User: Which surface of the HIT domain-containing protein from Actinomycetes does this 82-residue minibinder cover?

Target sequence: MGEPDGLERLWTPWRMAYVQSGDSSAEPVGCPFCVAPDNDVHGLVVARGDLVYAVLNRFPYNPGHLLICPYRHVADYTDIDVAETAELAAFTQTAMRVIRKVSSPHGFNLGINQGGVAGAGIAGHLHQHIVPRWGGDANFMPVIGRTKTLPQLLTDTRDLLSAAWPA

Starting binder: GSEKLQEFFNKIDKFLKENYPYYIAKGLDEEDIIVTAYAEFVAQNREEFDEIFDSYPPFSLMKLLKYAFEELVEEYEEAENQ

Advisor: It covers the target's R58 to N62 loop, the strand surface around G111 and H129, a patch around L150, and the N-terminal region around W11. All structures and binding outcomes here come from computation, not measurement. Each trial starts from the incumbent, the best design so far.

User: What do V35E, R46L, F49N and Y76P do together?

Advisor: Binder V35 rests on target F59, L150 and P151, and Y76 on target E3 and P4. Binder R46 and F49 both meet target Y61. Computed binding goes down sharply, and no reliable pose emerges. Charge in a hydrophobic patch or proline in a helix could each do harm, but the effects are entangled.

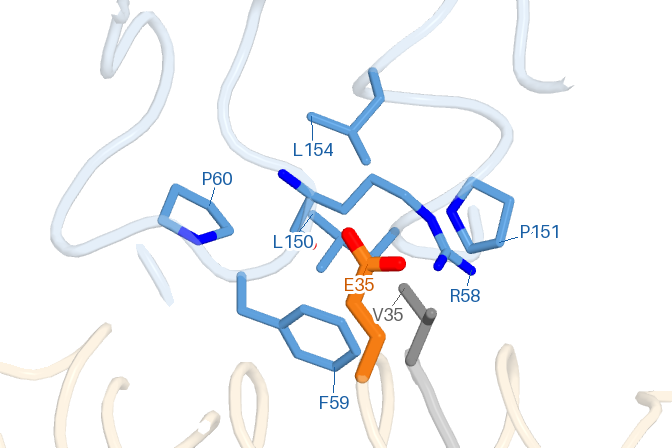
V35E is shown near target F59, L150 and P151, with the old side chain gray, the new one orange and target residues blue. In every panel, a dashed line is a polar contact in that particular model; the text counts only contacts that most of the models share.

User: And R46L alone?

Advisor: Binder R46 hydrogen-bonds to target N62 and the Y61 backbone, and touches target A138. The swap is predicted to diminish binding, leaving the placement uncertain. Leucine's side chain cannot make those hydrogen bonds, which probably explains the loss.

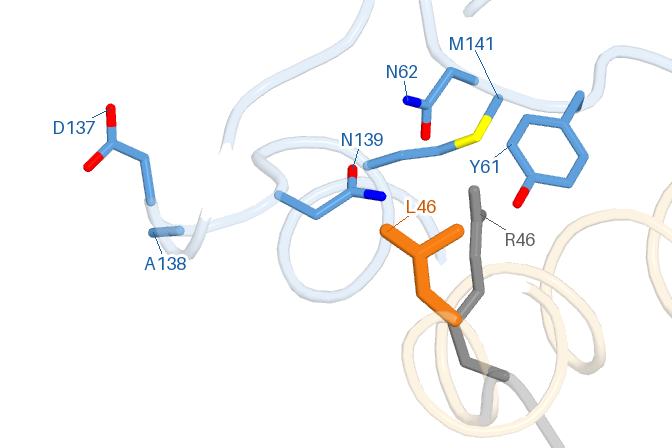
R46L is shown beside target Y61, N62 and A138.

User: What about D13L in the first helix?

Advisor: Binder D13 only grazes target R9 and W11. The swap is predicted to be strongly deleterious, with no dependable pose. Such faint contacts do not explain the result.

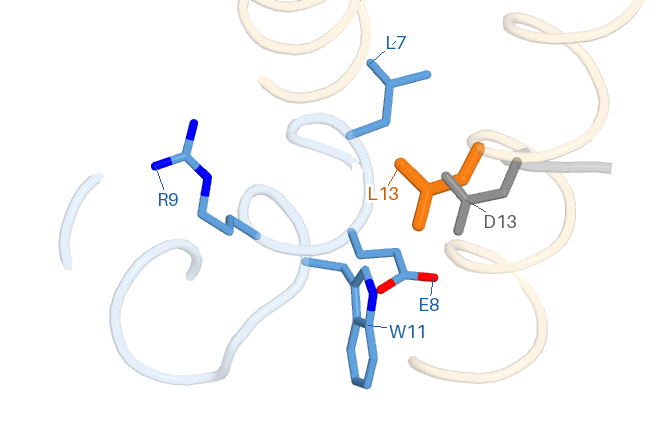
D13L is shown near target R9 and W11.

User: How does Y76R fare?

Advisor: Binder Y76, in the third helix, lies against target E3 and P4. Computed binding goes up, making this the incumbent. The arginine finds no lasting partner. Elsewhere, binder K63 gains a hydrogen bond to the target G121 backbone, while binder F9 and R46 lose some contacts. These changes offer no clear reason for the gain.

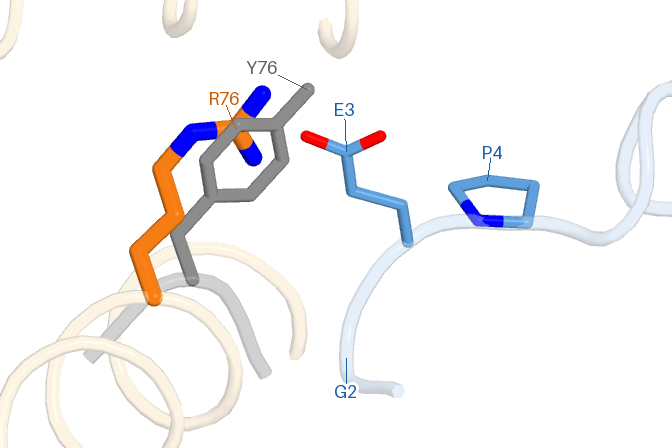
Y76R is shown with target G2, E3 and P4.

User: What happens with A39G?

Advisor: Binder A39, in the second helix, touches target L150. The swap is predicted to boost binding and joins Y76R in the incumbent. Glycine only brushes target I144 and L150, but binder Y38 now reaches that leucine, although a few contacts elsewhere go, including the new hydrogen bond. Removing the methyl group may let the helix settle more comfortably.

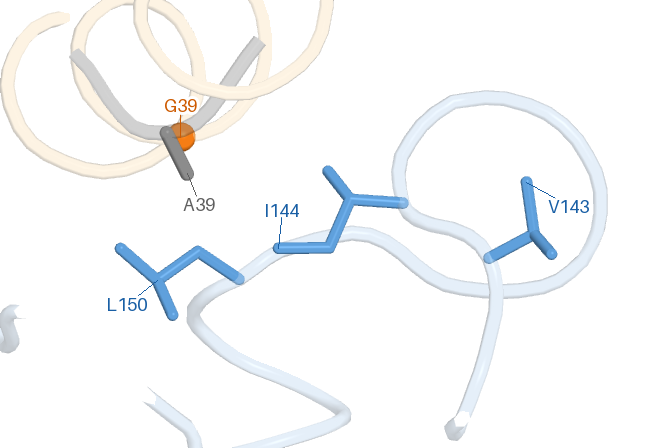
A39G is shown beside target V143, I144 and L150.

User: And V35A, one helical turn away?

Advisor: Binder V35 nestles among target R58, F59, L150 and P151. Computed binding goes down steeply. The binder shifts, putting the alanine against target R146 and losing contacts with target W11 and R15. Alanine is probably too small to fill valine's place.

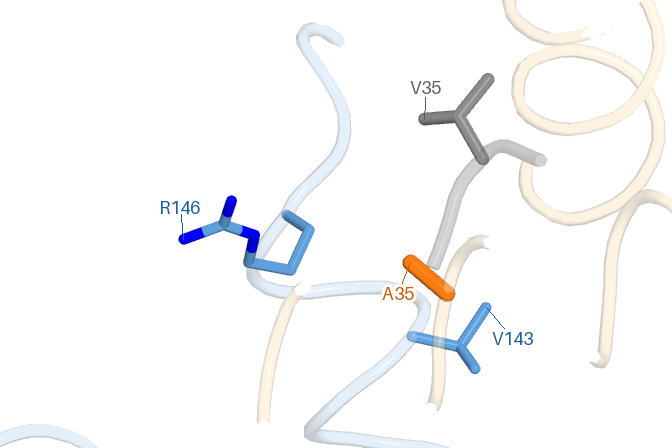
V35A is shown with target V143 and R146.

User: What comes of Q6M, F9L, N10I and P58G?

Advisor: Binder Q6 and F9 lean on target W11, which N10 skims, and the binder's P58 backbone hydrogen-bonds to target N113. The set is predicted to diminish binding greatly. In a shifted pose, methionine meets target L7 and W11, the other new residues make only glancing contact, and binder F59 loses much of its strand packing. Glycine might loosen that binder loop, though this trial does not isolate it.

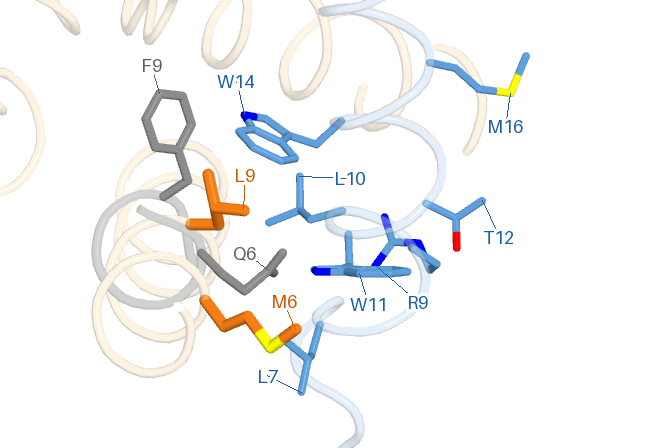
Q6M and F9L are shown near target L7, L10 and W11.

User: How about F9T, F53L, P58T and F59N?

Advisor: Binder F9, F53 and P58 contact target W11, Y61 and N113, respectively. Binder F59 lies across target N109, L110, G111, H129 and V131. Together the swaps are predicted to be highly deleterious. The pose moves: leucine still meets target Y61, but the threonines touch little and asparagine sits at target G119. Losing the aromatic ring from the strands is a plausible contributor.

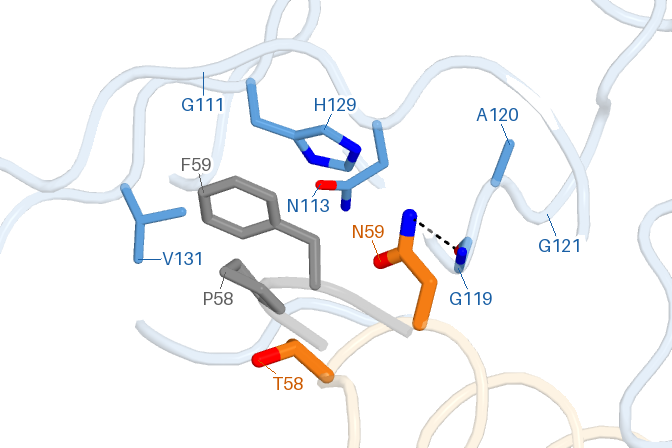
F59N and P58T are shown with target N113, G119 and H129.

User: What do G39A, R46Y, P57A and A68L give?

Advisor: Binder G39 sits lightly by target I144 and L150, and R46 bonds to target Y61 and N62. Binder P57 touches target A118, and A68 target W11. Computed binding goes far down. The binder docks differently, with leucine on target I144 and L153 and the other three lacking stable contacts. The missing arginine may contribute, as R46L suggests.

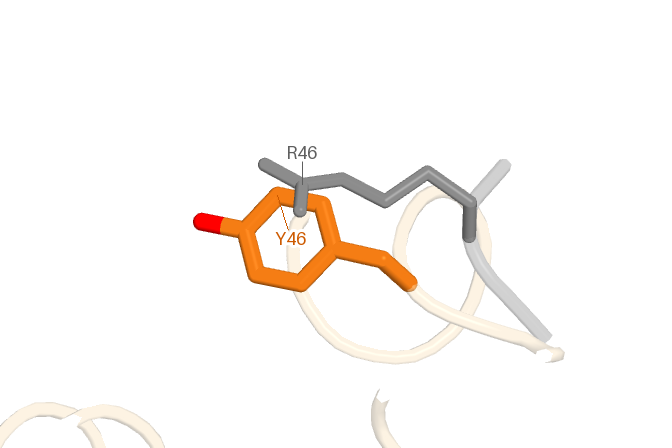
The binder's R46Y swap is shown in close-up.

User: And E31L, I34L, F59Y and E75W?

Advisor: Binder E31 and E75 form salt bridges with target R58 and R9. Binder I34 touches target F59, while the binder's own F59 covers the strands. This combination is predicted to diminish binding severely. In a different pose, binder L31 and W75 meet target R146, L34 meets target N139, and the tyrosine is off the strands. Removing both salt bridges may help dislodge the binder.

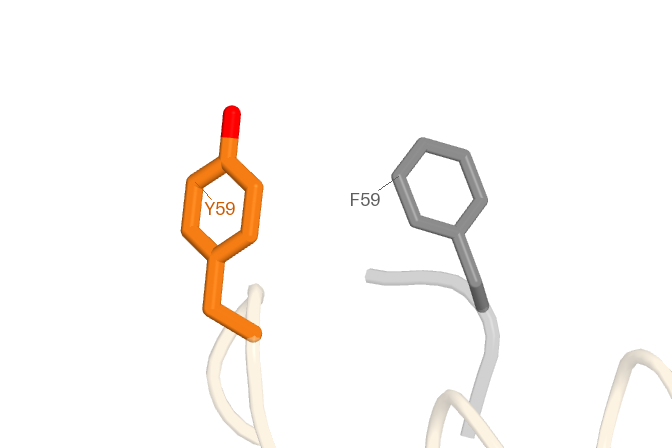
The binder's F59Y swap is shown in close-up.

User: What does K66S do by itself?

Advisor: Binder K66, in the third helix, lies against target F59. Computed binding goes down heavily, and the binder cannot be placed with confidence. Lysine's long hydrocarbon stretch probably covers the ring in a way that serine cannot.

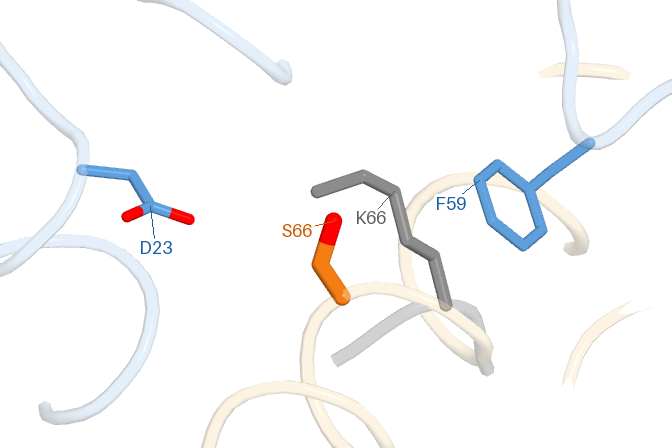
K66S is shown beside target D23 and F59.

User: What about V35I, G39I, S60T and M62W?

Advisor: Binder V35 and G39 face the target's L150 patch, S60 touches target G119, and M62 meets target F59 and Y61. The group is predicted to be very deleterious. Both isoleucines and the tryptophan reach target F59, while threonine hardly meets target G119. The pose slides, and binder Y38 loses its hydrogen bond to the target F59 backbone. The added bulk may crowd this region.

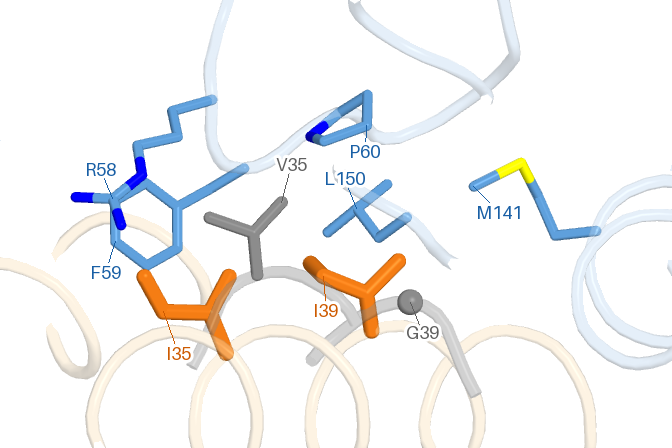
V35I and G39I are shown near target R58, F59, P60 and L150.

User: How does G39M turn out?

Advisor: Binder G39 has just a light touch on target I144 and L150. The swap is predicted to diminish binding substantially. Methionine reaches target L150 and L154, and some contacts appear elsewhere, but binder V35 and T36 lose their hold on target T149 to P151. The long side chain seems to gain its packing at its neighbours' expense.

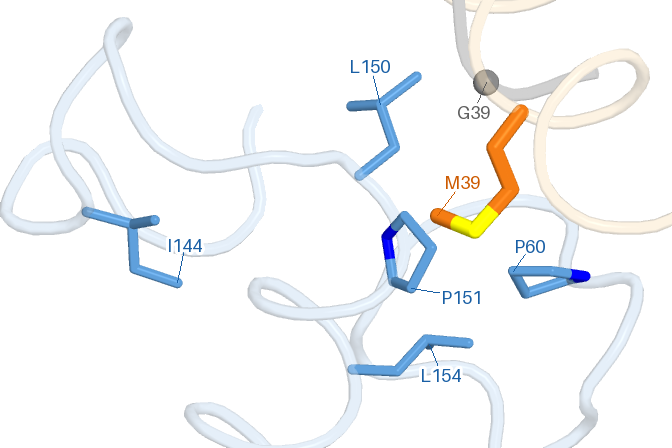
G39M is shown with target L150, P151 and L154.

User: What follows from Y38W, R46A, K63L and L72F?

Advisor: Binder Y38 and R46 hydrogen-bond along the target's F59 to N62 stretch, K63 bonds to the target A120 backbone, and L72 touches target W11. Computed binding goes down a long way, with no trustworthy pose. Replacing three hydrogen-bonding side chains at once is a likely cause.

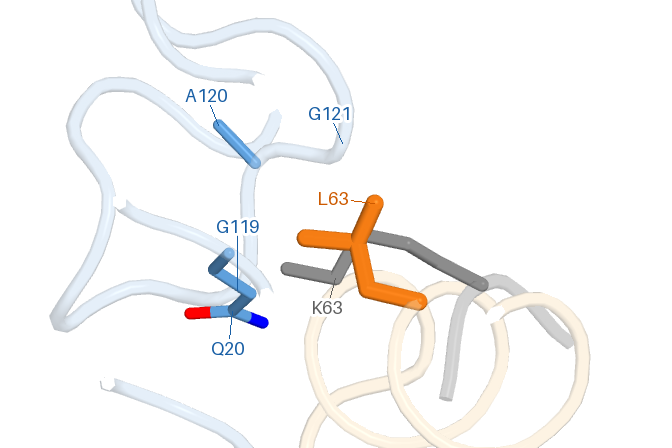
K63L is shown near target Q20, A120 and G121.

User: And G39K?

Advisor: The binder's glycine again starts at the edge of target I144 and L150. Lysine is predicted to be strongly deleterious. The binder adopts another pose, where the lysine has no consistent partner. A long, charged side chain presumably fits poorly in this tight, nonpolar spot.

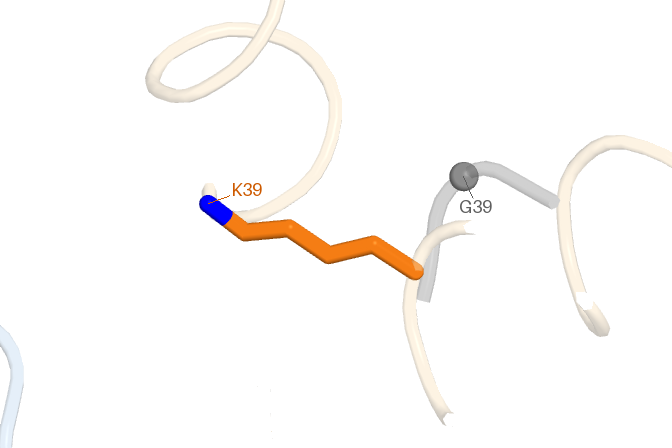
The binder's G39K swap is shown in close-up.

User: What do F9L, K63E, E71I and R76Y do?

Advisor: Binder F9 rests on target W11, K63 contacts target A120 and G121, and E71 pairs with target R9 and R15. Binder R76 has no regular partner. The set is predicted to be beneficial and becomes the incumbent. Isoleucine now lies on target L10, glutamate stays by target G121, leucine skims target L7 and W11, and the restored tyrosine makes no persistent contact. The new hydrophobic contact may offset the lost salt bridges, but no single swap can take the credit.

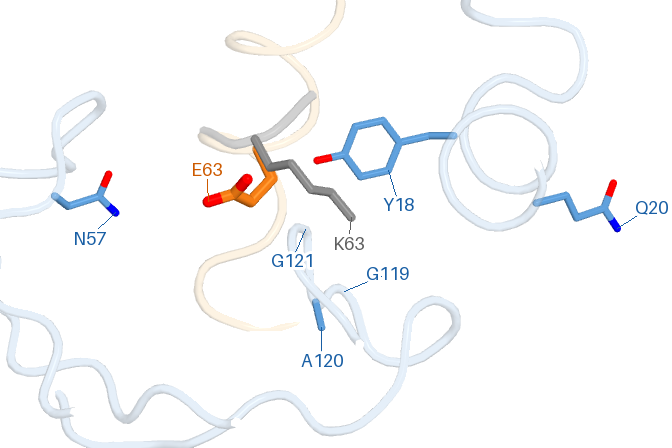
K63E is shown beside target G119, A120 and G121.

User: How about Q6H, N10Y, E31R and I34P?

Advisor: Binder Q6 touches target W11, and N10 grazes target L7 and W11. Binder E31 pairs with target R58, and I34 meets target F59. Computed binding goes down drastically, and no convincing pose remains. Arginine facing arginine and proline within a helix are both plausible causes.

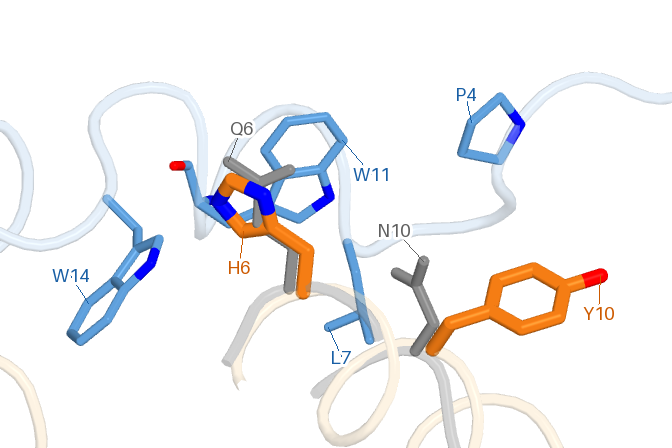
N10Y and Q6H are shown near target L7, W11 and W14.

User: Which design is best overall?

Advisor: It is the incumbent carrying F9L, A39G, K63E and E71I, with position 76 back to tyrosine. Its computed binding is far above the starting design's, and its interface is predicted with confidence.

Final binder: GSEKLQEFLNKIDKFLKENYPYYIAKGLDEEDIIVTAYGEFVAQNREEFDEIFDSYPPFSLMELLKYAFEILVEEYEEAENQ

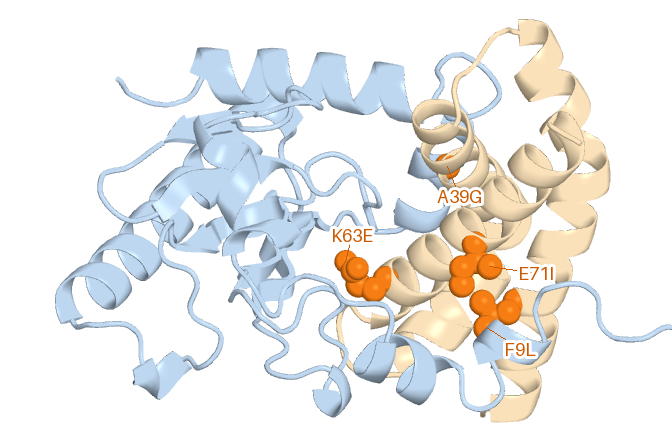
The final complex is shown with the target pale blue, the binder pale orange and side chains that differ from the start as orange spheres.

User: What does this target want from a binder?

Advisor: The predictions favor a close fit around the target's R58 to N62 loop. Single swaps support a medium hydrophobic side chain like valine at binder position 35, a hydrogen-bonding arginine at 46 and a long side chain like lysine at 66. At binder position 39, facing target L150, glycine does best among the residues tried.

Other preferences rest on modelled contacts and combined swaps, so they are less certain. They include binder Y38 bonding to the target loop's backbone, binder F49, F53 and M62 packing around target Y61, and binder P58 and F59 holding the target's strands. Glutamates at binder positions 31 and 75 pair with target R58 and R9, while a hydrophobic residue at 71 can cover target L10.

The predictions disfavor bulk at binder position 39, shrinking V35 or K66, and leucine in place of R46 or D13. Helical prolines appear only in sets predicted to be deleterious. Added contacts seem to help little when they displace the packing already in place.